Mutating a nanobody against a RelE/ParE family toxin

The nanobody covered a mixed surface on a type II toxin-antitoxin system RelE/ParE family toxin from Limosilactobacillus. Hydrophobic side chains from a strand and nearby helices formed a patch there, bordered by charged residues, many of them basic. All structures and effects on binding described here came from computational prediction, not from experiments.

Target sequence: MKNYQIGFRGAAKRDVDNLYQYLIHKFNKQTADKVSGSLKHSIERLSAMPGLGKDAAELSELLAGYRFLPLKRNTVFYRVHDDKQLVEILRIYDNRMDIIAHLLNDR

Starting nanobody sequence: QVQLQESGGGLVQAGSSLRLACAATGSDLNIYLMGWYRQAPGKQRGMVAIITSRGSTYYADSVKGRFTISRDNAKNTVYLQMNSLKPEDTATYYCHALILDGDDDIKDARDYWGQGTQVTVSS

Backbone model:
């Protein structure tokens, strides 16, 4: 079975860190570990299944070449580099945000 | 078990209005977004309007200012108000929903489509 490497752009690393700190502050470490762990597990599924998310071109032709993975609380913005067997995580958004505007701005 | 039911299509003259409705039915729906797509003969299906679960909207350039998507969250129903209709708007209109379903901590987004409703705009 072919596995892609998962790489995080700097902004996506900050998105993960910001989420973790928000959860610690708002709730507790146990909740932050659980929620962040679930998010990371969902992202790790892209290693074996880089096509698990949705083709962002279906939302706008301006998003051709990008994909998004809708999750319960978050949306993972990513692209797949088949030549390098790499899934590049671009951003991680909270679903309360205007997702389509953010996808367009951050492409 | 998710079903999308469209209604409101028909034959109208240019300049007229129509309102499409799409009701999503099923148990325990976690809707990520809903929208309308259209397909004219010989063309690919294209996005018309999308509305997210938080109410943000996005439109194809060809319909901006003429079409309005809205949502009744209590009924899991979206509407497409189509004003100032043109012959170019003639197409089959499909309701679409992207719904999160799956096991506890692992949820897959699935696409659901209606059967389509015909809109025909004559000169």
């Amino acid at each position: 079975m072919k596995n892609y490497q998962i790489g995080f752009r700097g902004a996506a690393k900050r998105d993960v860190d910001n989420l973790y700190q928000y959860l610690i502050h708002k709730f507790n470490k146990q909740t932050a570990d659980k929620v962040s762990g679930s998010l990371k597990h969902s992202i790790e599924r892209l290693s074996a299944m880089p096509g698990l998310g949705k083709d962002a071109a279906e939302l706008s032709e301006l998003l051709a070449g990008y994909r998004f993975l809708p999750l319960k609380r978050n949306t993972v913005f990513y692209r797949v580099h088949d030549d390098k067997q790499l899934v590049e995580i671009l951003r991680i958004y909270d679903n309360r945000m205007d997702i389509i505007a953010h996808l367009l701005n951050d492409r | 078990q998710v079903q999308l039911q469209e209604s409101g299509g028909g034959l109208v003259q240019a300049g007229s209005s129509l309102r499409l409705a799409c009701a999503a039915t099923g148990s325990d729906l976690n809707i990520y977004l809903m929208g309308w797509y259209r397909q004219a003969p010989g063309k690919q299906r294209g996005m018309v309007a999308i509305i997210t679960s938080r109410g943000s909207t996005y439109y194809a350039d060809s319909v901006k200012g003429r079409f309005t998507i809205s949502r009744d969250n209590a009924k899991n129903t979206v509407y497409l108000q189509m004003n100032s209709l043109k012959p170019e708007d003639t197409a089959t209109y499909y309701c679409h929903a992207l719904i999160l379903d799956g096991d506890d901590d692992i949820k897959d987004a699935r696409d659901y489509w209606g059967q389509g409703t015909q809109v025909t705009v004559s000169s």

Residues were numbered sequentially along each chain, without an antibody numbering scheme. Each variant was built on the best design so far, called the template, and compared with it.

Ser56Leu, in the binder's CDR2, was predicted to be deleterious. Serine had rested against the target's Asp98, whereas leucine found no steady partner. The pose shifted, separating the binder's Tyr32 from the target's Phe68 and its Tyr58 from the target's Ser60. A bulkier, nonpolar residue may have been poorly suited to a spot beside a carboxylate. The starting design remained the template.

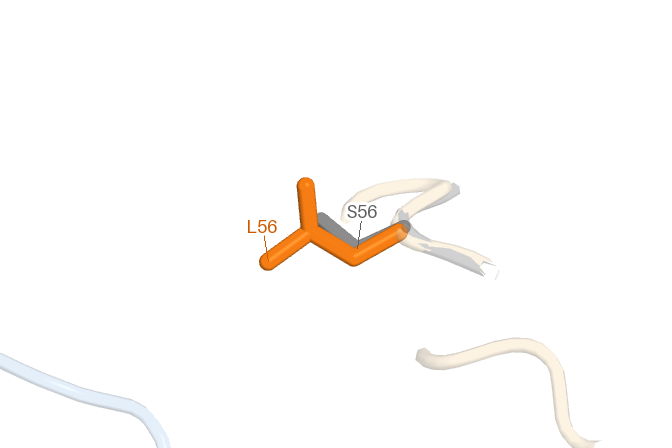
Ser56Leu, with the old binder laid onto the new pose, has no target residue near enough to draw; close-ups show the old side chain in gray, the new in orange and target residues in blue. Here and below, any dashes link polar atoms that lie close in one sampled model; only those that persist from model to model count as bonds in the text.

For Leu98Asp, in CDR3, the predicted effect was strongly negative. Leucine had packed against the target's Lys54 and Phe68, and with aspartate no reliable pose emerged. Although a carboxylate can pair with lysine, it probably could not replace the nonpolar contact with the aromatic ring.

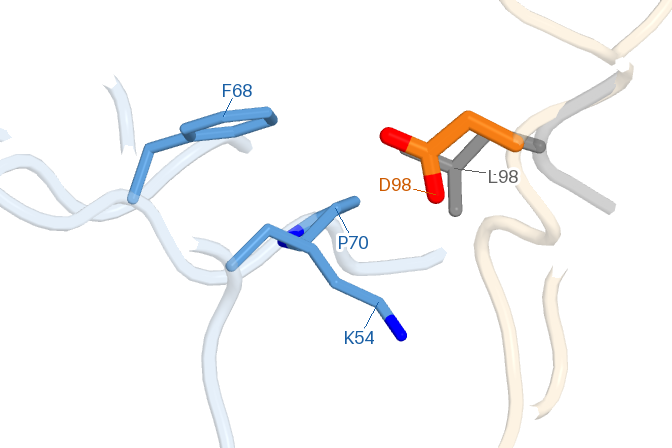
Leu98Asp is overlaid on the template's pose, with target residues Lys54, Phe68 and Pro70.

Asp111Tyr, also in CDR3, was predicted to destabilize the complex greatly. Aspartate had formed a salt bridge with the target's Lys54 while lying near the like-charged Glu58. The variant could not be placed with confidence, which suggested that the bridge was worth more than relief from that repulsion.

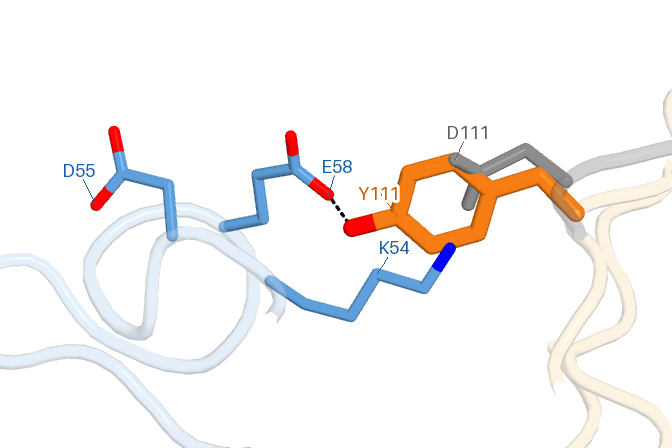
Asp111Tyr is shown with the target's Lys54, Asp55 and Glu58.

The CDR3 mutation Lys107Val was predicted to be beneficial. Lysine had made no lasting contact, whereas valine packed against the target's Leu71 and hydrogen bonded through its backbone to Arg45. The bond from the binder's Tyr58 to the target's Ser60 was lost. A compact, uncharged, hydrophobic side chain plausibly settled more easily than lysine between a leucine and basic neighbors. This variant became the template.

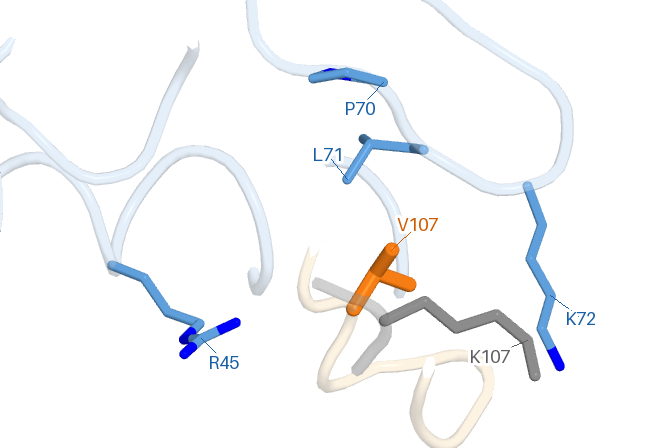
Lys107Val appears beside the target's Arg45, Pro70, Leu71 and Lys72.

Leu98Tyr had a strongly negative predicted effect. Leucine's packing against the target's Lys54 and Phe68 gave way to an uncertain pose. Tyrosine offered ample nonpolar surface, so its size, shape or hydroxyl group may have been the obstacle.

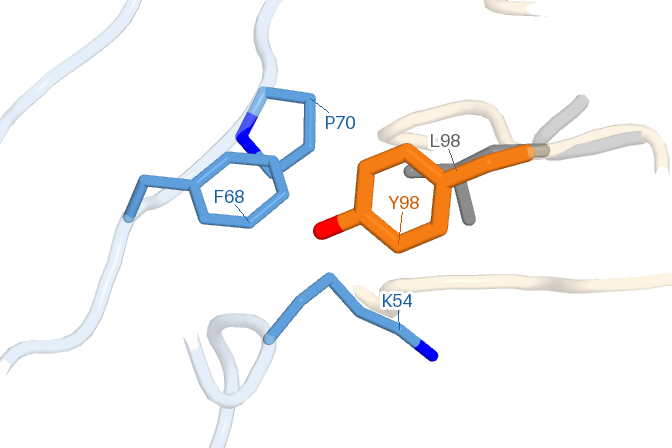
Leu98Tyr is superimposed on the template's pose near the target's Lys54, Phe68 and Pro70.

Leu98Pro was predicted to be highly deleterious, and the model found no dependable arrangement of the complex. Proline would reach less far toward the target's Lys54 and Phe68 and could distort the base of CDR3. Together with aspartate and tyrosine, it pointed to a site that needed leucine's shape as well as its hydrophobicity.

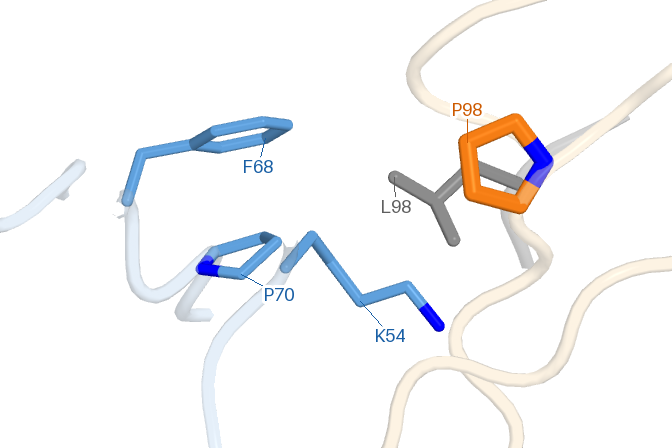
Leu98Pro is laid onto the template's pose, alongside the target's Lys54, Phe68 and Pro70.

In CDR1, Tyr32Gln was predicted to destabilize the complex severely. Tyrosine had lain against the target's Phe68 and Pro70 and hydrogen bonded to Thr75, and without it the pose was unresolved. Glutamine can form hydrogen bonds, but it lacks the flat ring that probably suited these two cyclic side chains.

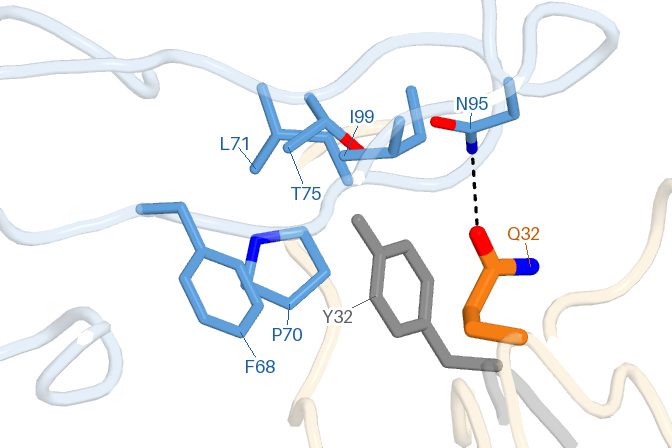
Tyr32Gln is drawn with target residues including Phe68, Pro70 and Thr75.

The predicted effect of Asp111Gly was strongly negative. Glycine removed the side chain that had paired with the target's Lys54, and no trustworthy pose remained. Since a large and a minimal replacement had fared alike, loss of the negative charge was a likelier common cause than crowding.

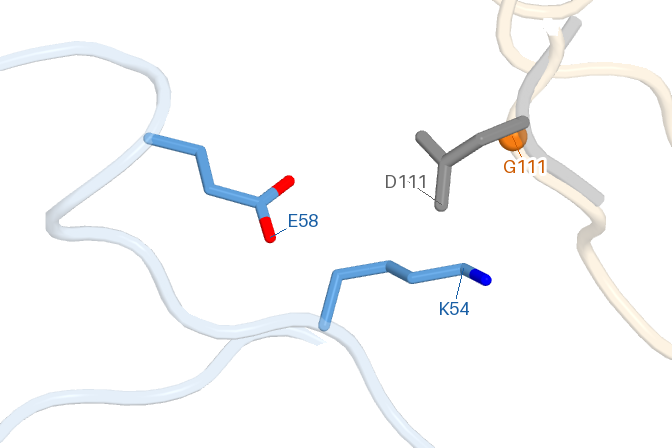
Asp111Gly is shown next to the target's Lys54 and Glu58.

Val107Asp was predicted to be very deleterious. Valine's packing with the target's Leu71 and its backbone bond to Arg45 were replaced by a contact with Lys72. The pose moved, and the binder's Asp105 lost a hydrogen bond to the target's Ser38. Despite the basic surroundings, aspartate formed no salt bridge, so nonpolar packing seemed more useful here than opposite charge.

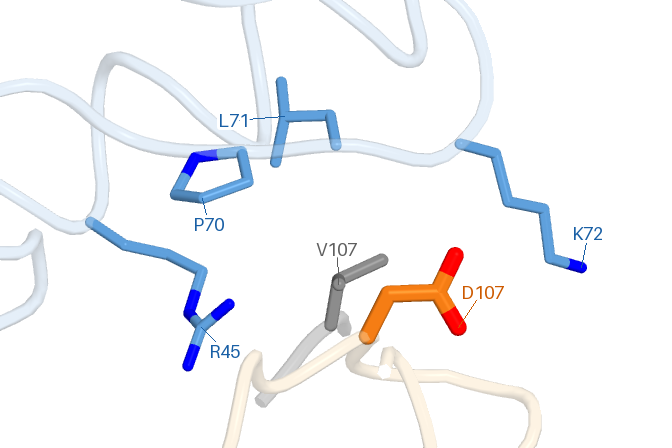
Val107Asp appears with the target's Arg45, Pro70, Leu71 and Lys72.

Leu33Met, in CDR1, was predicted to destabilize the complex markedly. Leucine had only grazed the target's Leu59, yet methionine left the binder without a convincing pose. So light a contact did not explain so large an effect.

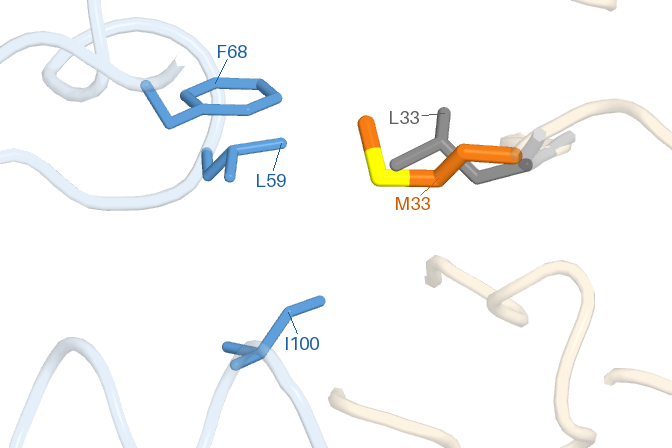
Leu33Met is overlaid on the template's pose, with the target's Leu59, Phe68 and Ile100.

For Leu100His, in CDR3, the predicted effect was strongly negative. Leucine had packed against the target's Pro70. Histidine instead lay against Leu71 and Lys72 and hydrogen bonded to the backbone of all three residues. Elsewhere, the binder's Tyr32, Thr52 and Arg54 gained contacts, but its Ile50, Ser56 and Leu98 lost their packing with the target's Ile100, Asp98 and Lys54, respectively. The new polar bonds apparently did not make up for the disturbed packing.

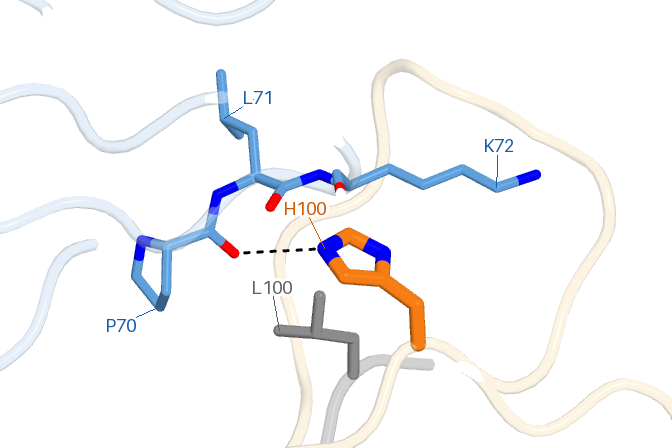
Leu100His is shown against the target's Pro70, Leu71 and Lys72.

Leu100Glu was also predicted to be highly deleterious. No credible pose was found once glutamate replaced the leucine resting on the target's Pro70. As with histidine, a polar group was probably a poor substitute against the nonpolar proline ring, even with the target's Lys72 nearby.

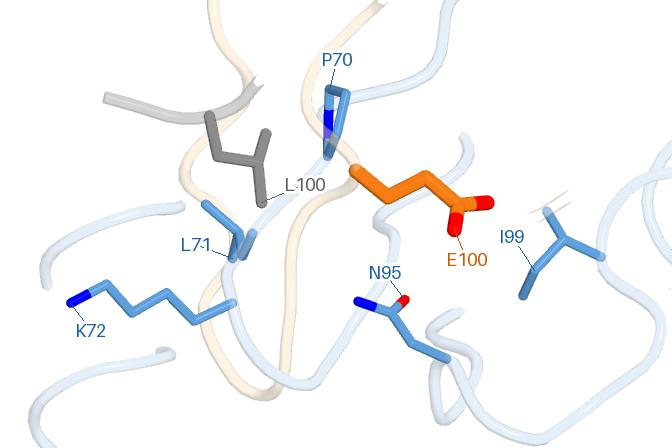
Leu100Glu is superimposed on the template's pose near target residues including Pro70, Leu71 and Lys72.

Ile106Tyr, in CDR3, was predicted to stabilize the complex. In the template, isoleucine had only brushed the target's Arg45, and tyrosine made similarly faint contact with His41 and Arg45. The gains came from its neighbors in the binder: Asp104 formed a salt bridge with the target's Arg73, the backbone of Asp105 bonded to His41, and Val107 packed against Lys72. Tyrosine may therefore have acted indirectly, by favoring a loop conformation that fitted this basic edge. The variant became the template, retaining Val107.

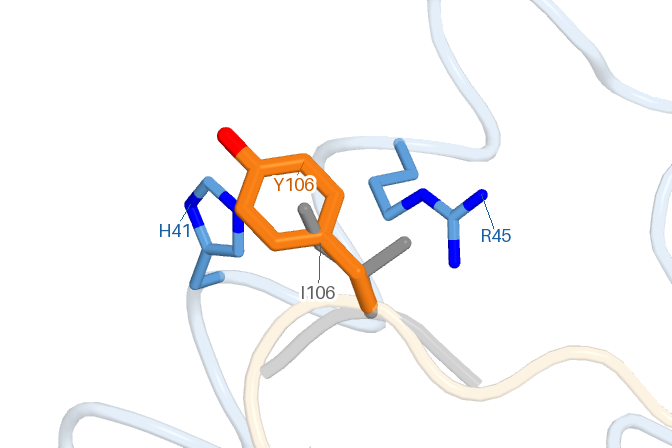
Ile106Tyr is drawn beside the target's His41 and Arg45.

Leu100Arg had a strongly negative predicted effect. Leucine now touched both Pro70 and Lys72 of the target, and arginine yielded no reliable pose. Repulsion from Lys72 may have contributed, but the similar results with histidine and glutamate implicated the loss of nonpolar packing.

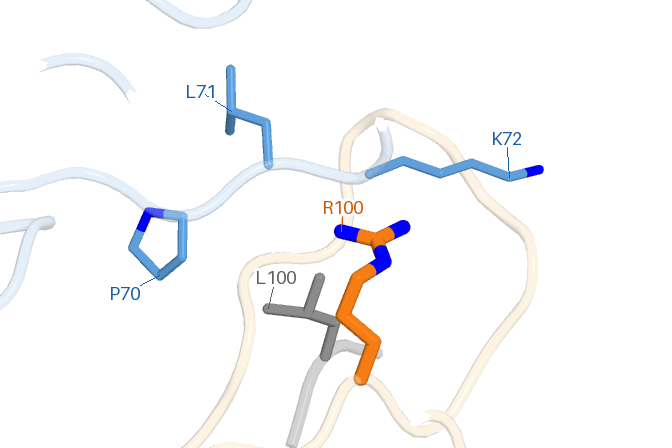
Leu100Arg appears with the target's Pro70, Leu71 and Lys72.

Val107Ser was predicted to be deleterious. Valine had packed against the target's Leu71 and Lys72, with its backbone bonded to Arg45, whereas serine merely skimmed Pro70, Leu71 and Lys72. The binder's Tyr32, Arg54 and Tyr58 picked up new contacts, but its Ser56, Tyr58 and Leu100 lost packing with the target's Asp98, Ser60 and Pro70, respectively. Valine's methyl groups probably held the loop where its backbone could reach Arg45, something lysine, aspartate and serine had not achieved.

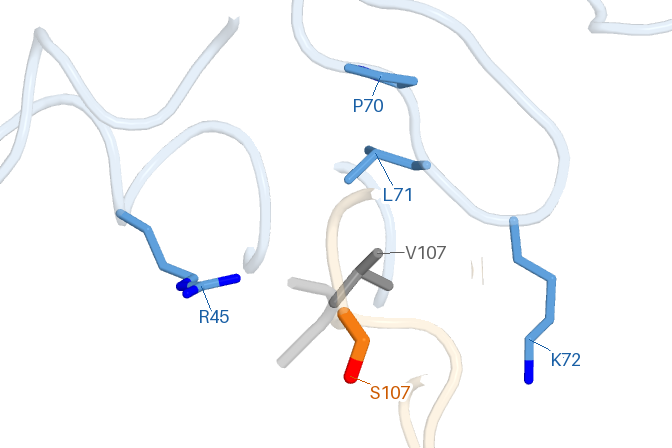
Val107Ser is shown with the target's Arg45, Pro70, Leu71 and Lys72.

Tyr32Val was predicted to destabilize the complex greatly, leaving the pose uncertain. Valine could not supply the side-chain hydrogen bond to the target's Thr75 and had far less surface to offer Phe68 and Pro70. Taken with glutamine, this suggested that neither polarity nor hydrophobicity alone could replace tyrosine.

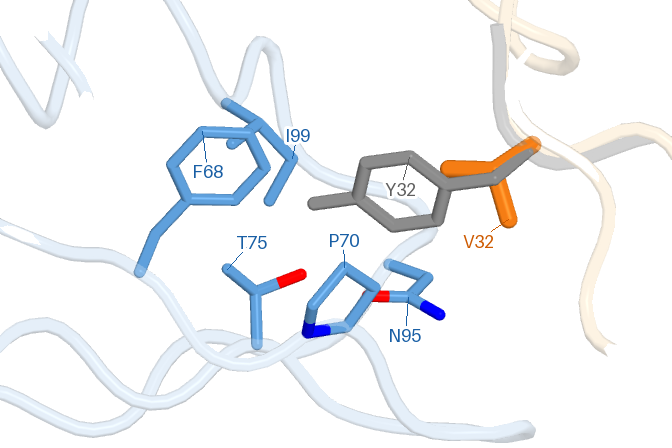
Tyr32Val is laid onto the template's pose near target residues including Phe68, Pro70 and Thr75.

The best design overall carried Ile106Tyr and Lys107Val. It was predicted to be a large improvement on the starting nanobody, and its interface was modelled with confidence.

Final nanobody sequence: QVQLQESGGGLVQAGSSLRLACAATGSDLNIYLMGWYRQAPGKQRGMVAIITSRGSTYYADSVKGRFTISRDNAKNTVYLQMNSLKPEDTATYYCHALILDGDDDYVDARDYWGQGTQVTVSS

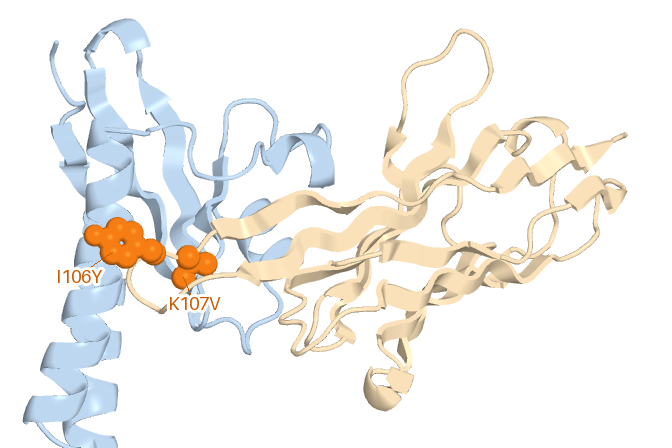
The whole final complex shows the target in pale blue, the binder in pale orange and the side chains of Tyr106 and Val107 as orange spheres.

The predictions favored a binder that covered the target's Phe68 and Pro70 with closely fitting side chains: tyrosine at position 32, which also bonded to Thr75, and leucines at 98 and 100. They favored aspartate at 111 to pair with the target's Lys54, and a small hydrophobic residue at 107 against Leu71 and Lys72. Tyrosine at 106 was preferred to isoleucine, perhaps because it helped the binder's Asp104 and Asp105 engage the target's Arg73 and His41. The binder's Ile50 and Tyr58 covered the hydrophobic area around the target's Ile100, although neither was varied.

The predictions argued against polar or charged replacements at binder positions 100 and 107, even beside the target's basic residues, and against removing the charge at 111 or the ring at 32. Nonpolar character alone did not suffice: tyrosine or proline at 98, methionine at 33 and leucine in place of the small, polar Ser56 were all disfavored.